The target was a hydrogenase maturation protease from Actinomycetota.

Target sequence: MDVIVAGVGNLLRGDDGFGVLVAQYLEQDEPPPGVRVLDIGIGGIHLVQELLRPVDVLIVVDAVELERPPGTVLVIRPAITDVTVMPLAQRHDELADMHYATPERAFMLAHGLGVLPPVTWLVGCQPGAESDRPGEDLSPEVRAAIGSAAAEVRRLVTEAGVSWTAG

Starting binder sequence: MAERVEIDFEVYWPADDDDPPRPRVVLTVVVEVIGPPLDDADIERLAEALARRFGFRPARPRVERL

Co-folded model of the target and the binder:
């Protein structure tokens, strides 16, 4: 059982650093064998490159506009069904334009390349209203959610069959 | 309380030589809500927000609650 936990976001832009901070928090718990915790930051292509070695589970942690009160954590499982076929060459052209690659584009690109893990989760946290500002500080509500998001990540890993307890 | 949201959107690159249907992908999302339940308006806003987050232009979002 191989699991990637990917912290996504920009540490230099307030609440947008949430996913990376949760990843750093989880690293302090010494992830169990089979679990890799990655600081992806804003580099969506980096995530796709990591997925070229197949894993069973991907968990992405990110600050996401969810239309909920700030600090709300939702656990989200997307499932993708292709209804038409897109040529592989078209997908490679998207890779060539990855200078603006966001984690969401990386998700669909990994799907198109056939490397998106069969179990993929998003642990999303609603950012505060004035969260996209320069600086590393999280809003109080989002900072308070770090522990909750980390707990949800550990639960998802444990449900996949890899025991991870914080004590 | 899992909330199931199905989002249907178009993938963006038509073939140059003909008039084919645009490539399409259906994104189905299951959401675990931690906290107060979502009402129908909340679910619709969430579906729109998730479509934007995954970088797709939803053609006709369809929402189905489990």
């Amino acid at each position: 059982m191989d699991v990637i936990v990917a912290g996504v976001g920009n540490l230099l832009r307030g609440d947008d650093g949430f996913g990376v901070l949760v990843a750093q928090y989880l690293e302090q718990d010494e992830p169990p064998p089979g679990v890799r915790v990655l600081d992806i930051g804003i580099g969506g292509i980096h995530l796709v490159q990591e997925l070229l070695r197949p894993v069973d589970v991907l968990i992405v942690v990110d600050a996401v506009e969810l239309e909920r009160p700030p600090g709300t954590v939702l656990v989200i499982r997307p499932a993708i069904t292709d209804v038409t076929v897109m040529p592989l060459a078209q997908r490679h052209d998207e890779l060539a334009d990855m200078h603006y690659a966001t984690p969401e584009r990386a998700f669909m690109l990994a799907h198109g390349l056939g490397v998106l893990p069969p179990v993929t989760w998003l642990v999303g946290c609603q950012p505060g209203a004035e969260s996209d500002r320069p600086g590393e500080d999280l809003s109080p509500e989002v900072r308070a959610a770090i522990g909750s998001a980390a707990a949800e990540v550990r639960r998802l890993v444990t449900e996949a069959g890899v025991s991870w307890t914080a004590g | 309380m899992a909330e199931r949201v199905e989002i249907d959107f178009e993938v963006y690159w038509p073939a140059d030589d003909d008039d084919p249907p645009r490539p399409r992908v259906v994104l189905t999302v299951v959401v675990e809500v931690i906290g107060p339940p979502l009402d129908d308006a909340d679910i619709e806003r969430l579906a729109e927000a998730l479509a934007r987050r995954f970088g797709f232009r939803p053609a006709r979002p369809r929402v189905e609650r489990l």

All structures and outcomes here were computed, and no affinity was measured.

The first design combined W13E and R24L. The binder's loop residue Trp13 lay against the target's Met86 and Glu94, while its strand residue Arg24 made backbone hydrogen bonds with the target's Val83 and Thr84. The predicted outcome was a loss of binding relative to the starting binder, which remained the reference. No reliable pose emerged, though removing the large indole may have cost nonpolar contact.

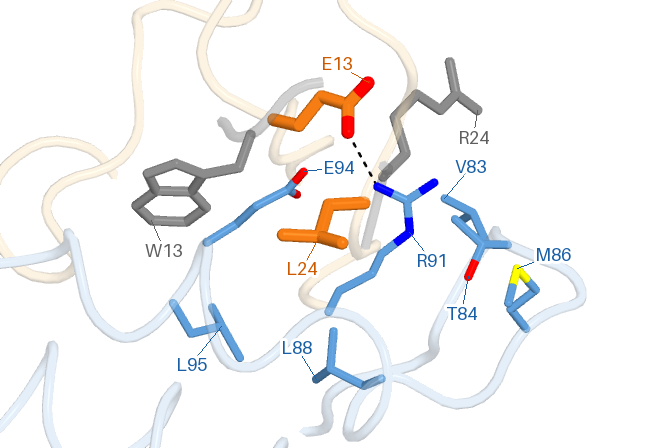
W13E and R24L near the target's Val83, Thr84, Met86 and Glu94, with old side chains gray, new ones orange and target residues blue. These views use one predicted model apiece and draw its polar contacts as dashes; only those that persist from model to model count as bonds in the text.

Next came P14I, at a loop position without steady target contact, and E32Q. The binder's Glu32 paired with the backbone of the target's Val75 and formed a salt bridge to its Arg155, close to its like-charged Glu152. This variant was expected to bind more weakly than the reference. Its placement was uncertain, leaving the cause open.

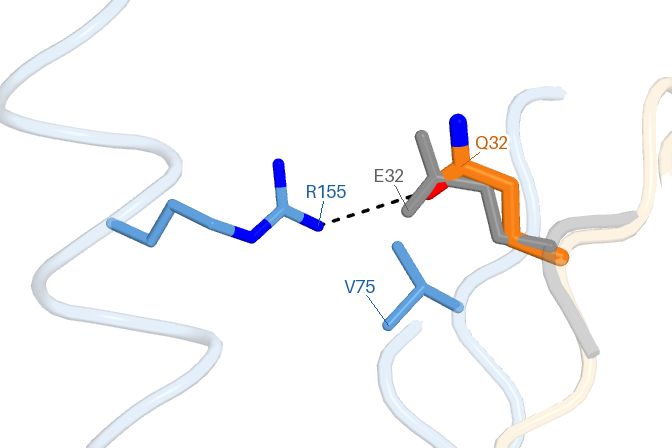
E32Q beside the target's Val75 and Arg155.

L50M and F56K replaced a helix leucine touching the target's Ile76 and a loop phenylalanine touching its Met108. Scored against the target, the variant lost predicted affinity. It had no dependable pose, but lysine plausibly suited a nonpolar neighbor poorly.

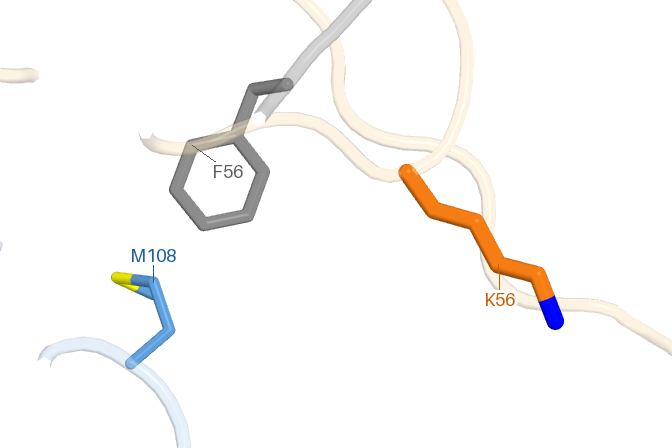
F56K by the target's Met108, with the variant laid onto the earlier pose.

D42K and G55I changed a helix aspartate salt-bridged to the target's Arg68 and a loop glycine that grazed its Glu104. The computed consequence for complex formation was a loss. The model settled on no clear pose; placing lysine opposite arginine may have turned attraction into repulsion.

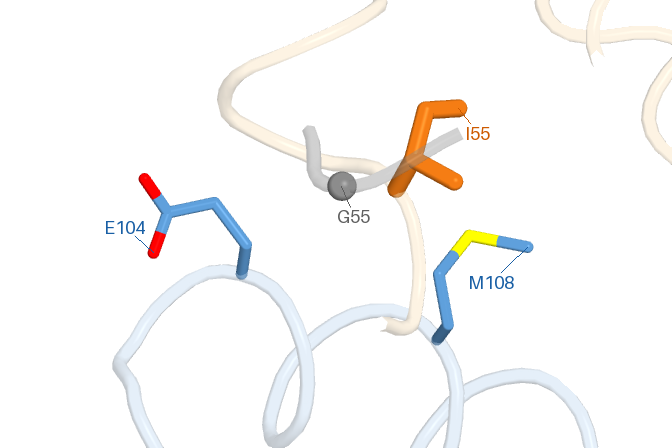
G55I near the target's Glu104 and Met108.

F54P and F56L altered the binder's Phe54, nestled among the target's Pro78, Phe107 and Leu122, and Phe56, beside the target's Met108. Predicted binding after these replacements was far worse than that of the reference. No trustworthy complex resulted. Losing both rings probably stripped a hydrophobic patch, and proline could also have distorted the helix.

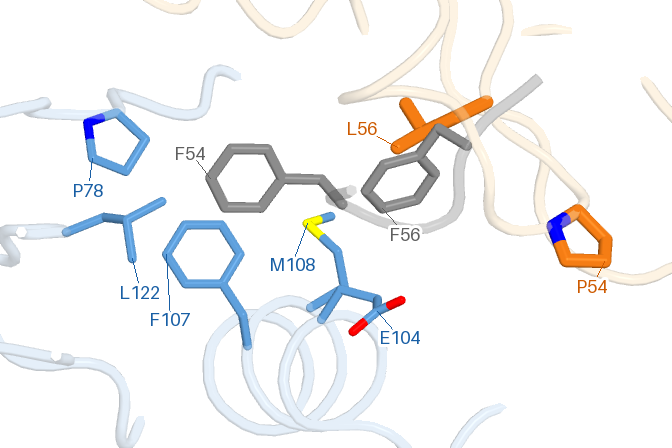
F54P and F56L near the target's Pro78, Phe107, Met108 and Leu122, with the variant laid onto the earlier pose.

R24L returned with F54Y, changing the arginine beside the target's Val83 and Thr84 and the ring against its Phe107. The modelled outcome was weaker binding, without a reliable pose. A hydroxyl might have been unwelcome in that nonpolar site, but R24L could equally have been responsible.

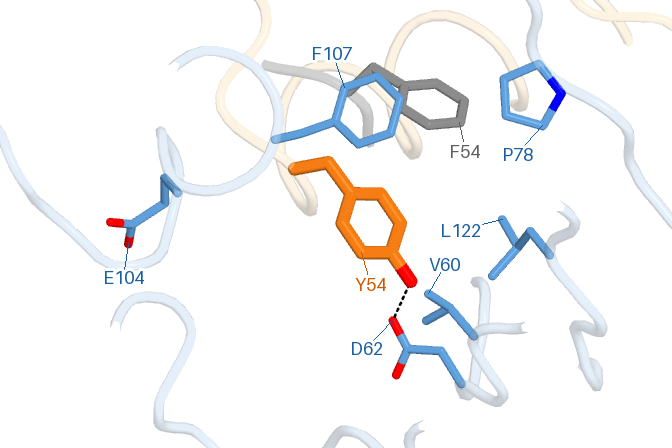
F54Y among the target's Asp62, Pro78, Phe107 and Leu122.

E32L and I34N replaced the glutamate bridging to the target's Arg155 and a strand isoleucine resting on its Val73 and Glu152. The variant was predicted to bind less well than the reference. Its pose was unresolved, but the pair plausibly put nonpolar and polar groups each where the other fitted better.

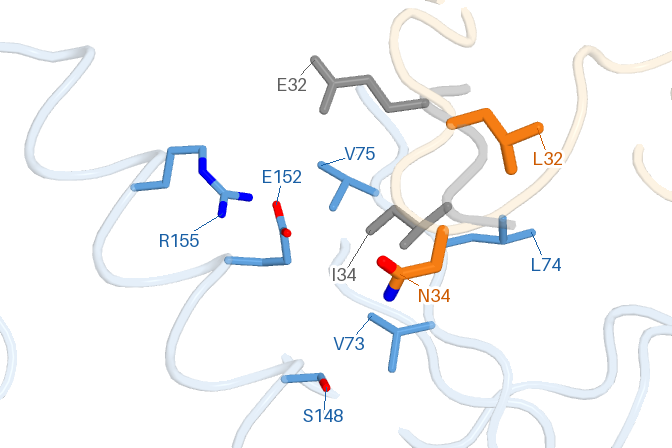
E32L and I34N near the target's Val73, Val75, Glu152 and Arg155.

V30I and R52M changed a strand valine, paired through its backbone with the target's Arg77, and a helix arginine that only brushed the target's Glu104. Against the target, computed affinity fell. With no convincing pose, contacts offered no explanation.

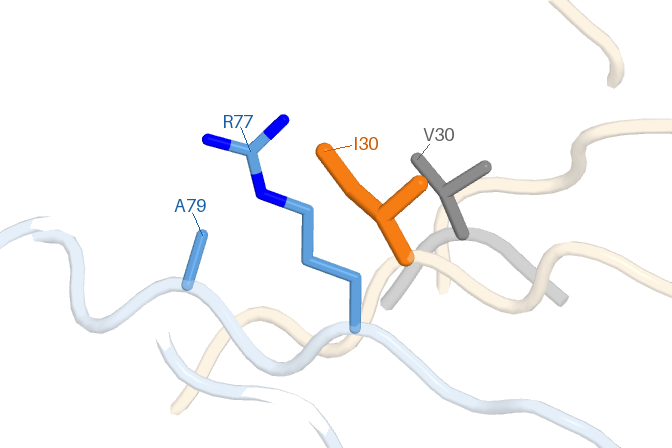
V30I beside the target's Arg77 and Ala79.

L27M and V30E both lay on the binder's pairing strand, where Leu27 scarcely reached the target's Pro78, Ala79 and Ile80, and Val30 bonded to the backbone of its Arg77. The predicted consequence was a gain, and this design became the reference. The binder's Met27 packed against the target's Pro78 and Ile80, while Glu30 kept the backbone pairing. Methionine's flexible reach may have filled the site better. Glutamate may have complemented the target's Arg77, although no salt bridge appeared, and neither replacement was tested alone.

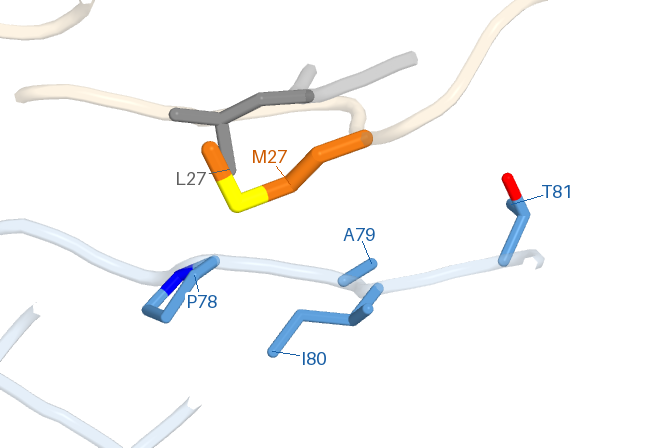
L27M beside the target's Pro78, Ala79 and Ile80.

I34P and R53Y followed. The binder's Ile34 now paired with the backbone of the target's Val73, and its helix residue Arg53 formed salt bridges to the target's Asp62 and Glu104. Modelled binding was worse than that of the reference. Proline, which has no amide hydrogen, lost the pairing and touched the target's Leu74 instead. Tyrosine hydrogen-bonded to the target's Asp62 and packed nearby, but gave up the salt bridges. Either loss could have mattered.

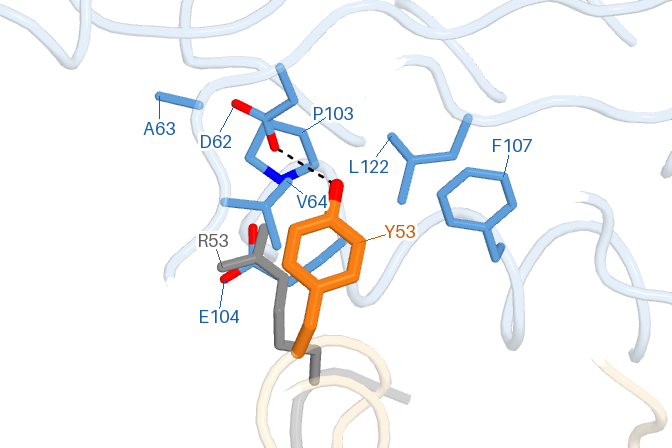
R53Y among the target's Asp62, Val64, Glu104 and Phe107.

E32Q and D42E changed the binder's acidic partners for the target's Arg155 and Arg68, respectively. The predicted outcome was no real change in binding, so the reference stood. Glutamine hydrogen-bonded to the target's Arg155 with no charge to repel its Glu152, and the longer glutamate kept the salt bridge to its Arg68. Both replacements apparently preserved the main polar links.

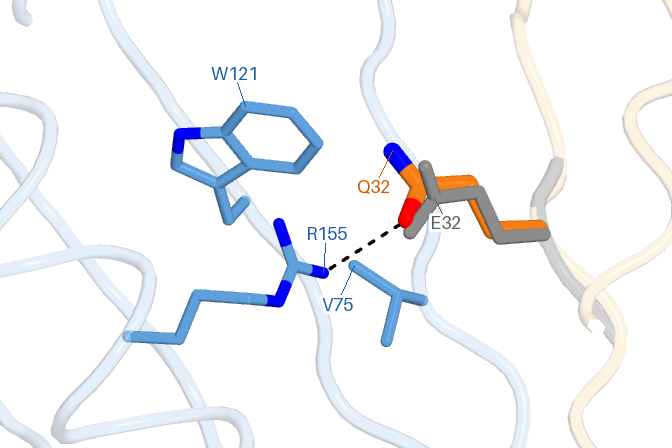
E32Q near the target's Val75, Trp121 and Arg155.

E32Q was then paired with I34P, altering the strand residues bonded to the target's Val75 and Val73. This variant was expected to bind far more weakly than the reference. The binder's Gln32 behaved as before, but Pro34 lost the backbone pairing and hardly met the target. Comparison with the preceding design pointed to proline as the likelier cause.

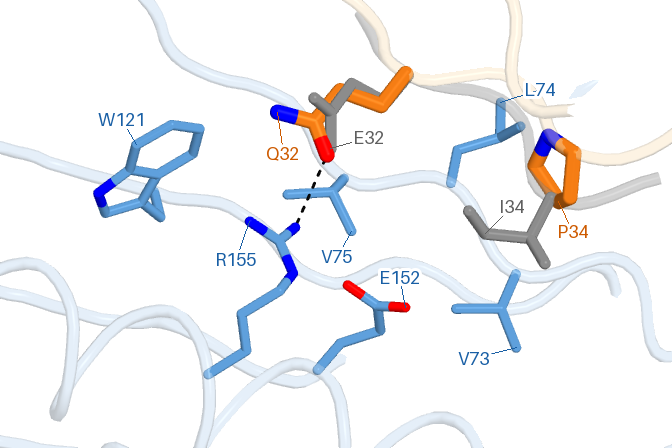
E32Q and I34P near the target's Val73, Val75, Glu152 and Arg155.

Another design joined E32Q, at the glutamate between the target's Glu152 and Arg155, with P58N, at a loop proline lacking steady target contact. Scored against the target, it gained predicted affinity and became the reference. The binder's Gln32 again hydrogen-bonded to the target's Arg155 and packed on its Val75, while Asn58 made no lasting contact. Relief of repulsion may have helped, but E32Q had brought no gain with other partners, so an indirect effect of the loop was also possible.

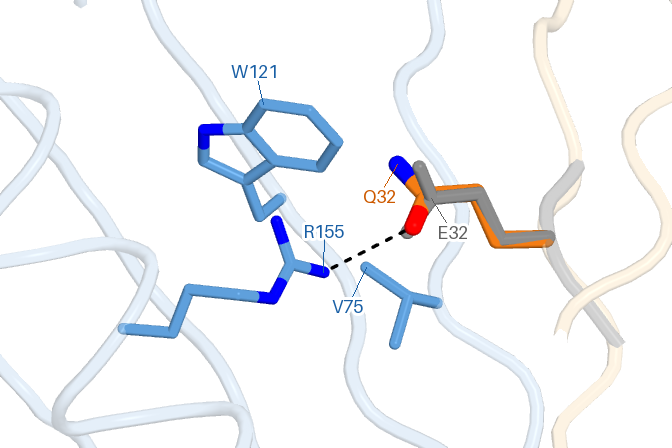
E32Q with the target's Val75, Trp121 and Arg155.

V26L and N58H replaced a strand valine, backbone-paired with the target's Thr81, and the newly introduced loop asparagine. The computed consequence for complex formation was a loss. The binder's Leu26 kept the pairing and His58 stayed clear of the target, so the contacts left the result largely unexplained. Leucine's lower preference for strands may have contributed.

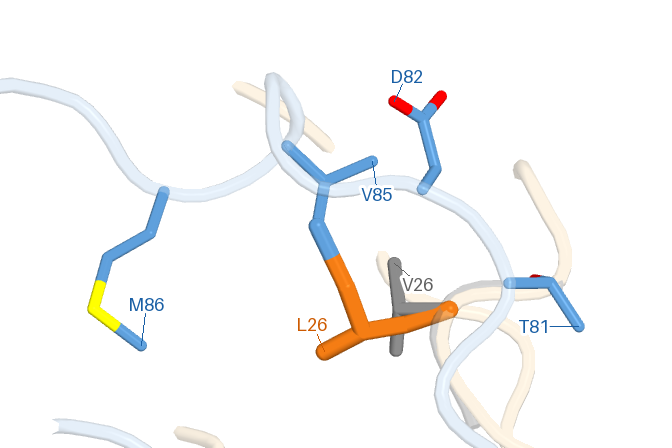
V26L near the target's Thr81, Asp82 and Val85.

R22P and V29A changed a loop arginine without steady target contact and a strand valine resting on the target's Pro78. Predicted binding was better than that of the reference, and both were carried forward. The binder's Pro22 made no steady contact and Ala29 only skimmed the target. However, its Met27 now packed on the target's Pro78, Leu50 met the target's Ile76, and Arg53 regained a salt bridge to the target's Asp62. The smaller side chain may have let its neighbors settle, or proline may have stiffened the loop.

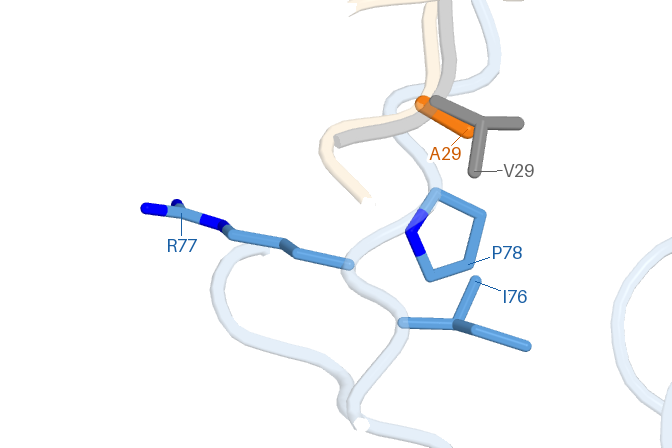
V29A beside the target's Ile76, Arg77 and Pro78.

I34P and R53Y were tried on this reference, where isoleucine still paired with the target's Val73 and arginine bridged its Asp62 and Glu104. The modelled outcome was a loss of binding. Proline again broke the pairing, and tyrosine's hydrogen bond to the target's Asp62 probably could not make up for the missing charge.

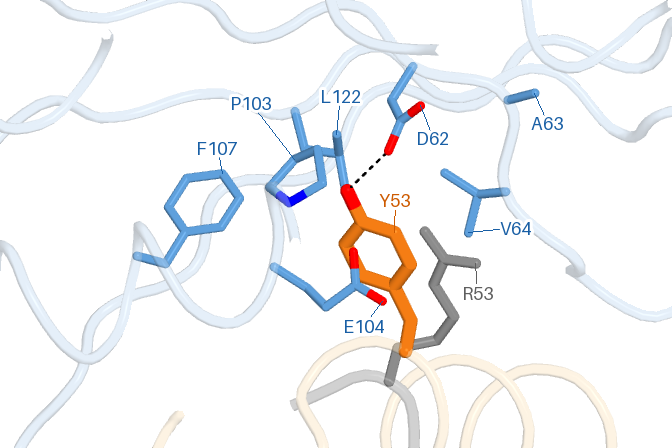
R53Y near the target's Asp62, Val64, Glu104 and Leu122.

D42E and R53Y changed the helix residues salt-bridged to the target's Arg68 and to its Asp62 and Glu104. The variant was expected to bind more weakly than the reference. Glutamate kept its salt bridge, whereas tyrosine formed none. Since D42E had been tolerated earlier alongside E32Q, losing the arginine seemed the likelier cause.

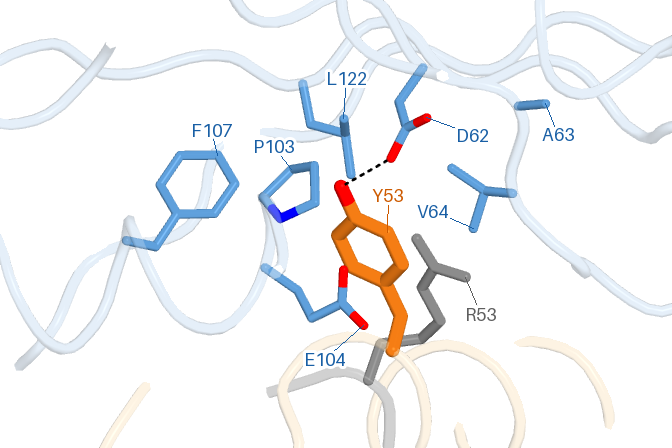
R53Y with the target's Asp62, Glu104 and Leu122.

I34G and R53D replaced the isoleucine against the target's Val73 and Glu152 and the arginine between its Asp62 and Glu104. Against the target, predicted affinity dropped sharply, and the pose shifted. Glycine held no steady contact, and the binder's Asp53 lay near the target's like-charged Asp62. Lost packing and repulsion probably acted together.

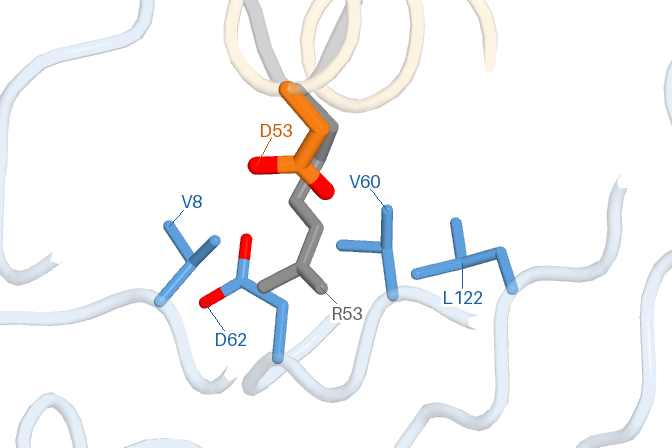
R53D near the target's Val60, Asp62 and Leu122, with the old binder laid onto the new pose.

The best design overall carried R22P, L27M, V29A, V30E, E32Q and P58N. It was predicted to bind far better than the start, with a confidently modelled interface.

Final binder sequence: MAERVEIDFEVYWPADDDDPPPPRVVMTAEVQVIGPPLDDADIERLAEALARRFGFRNARPRVERL

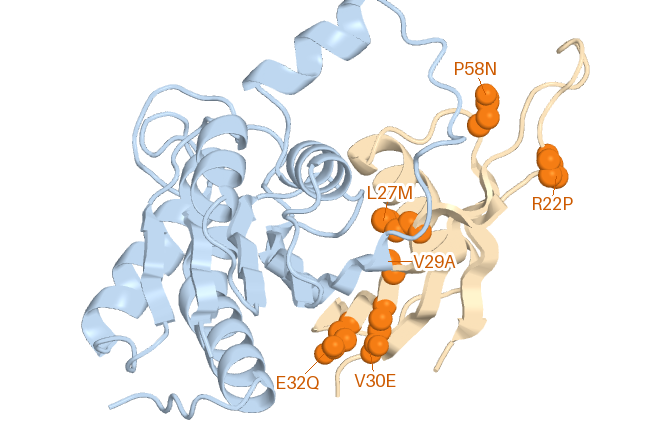
The whole final complex, with the target pale blue, the binder pale orange and side chains differing from the start as orange spheres.

The predictions favored a binder strand running along the target from Val73 to Asp82, held by backbone hydrogen bonds from binder positions 26, 28, 30, 32 and 34. On that strand, they favored methionine at 27 against the target's Pro78 and Ile80, a small residue at 29, glutamate at 30, glutamine at 32 facing the target's Arg155, and isoleucine at 34.

Elsewhere, the favored binder kept an acid at 42 for the target's Arg68 and arginine at 53 for its Asp62 and Glu104. Leucines at 46 and 50 covered the target's Leu66, Leu74 and Ile76, phenylalanines at 54 and 56 met its patch around Phe107 and Met108, and tryptophan at 13 lay on its Met86 and Pro87. The predictions disfavored proline or glycine at 34, removing or reversing the charge at 53, reversing it at 42, and losing those aromatic rings. Because every replacement came paired with another, these single-position preferences remained inferences.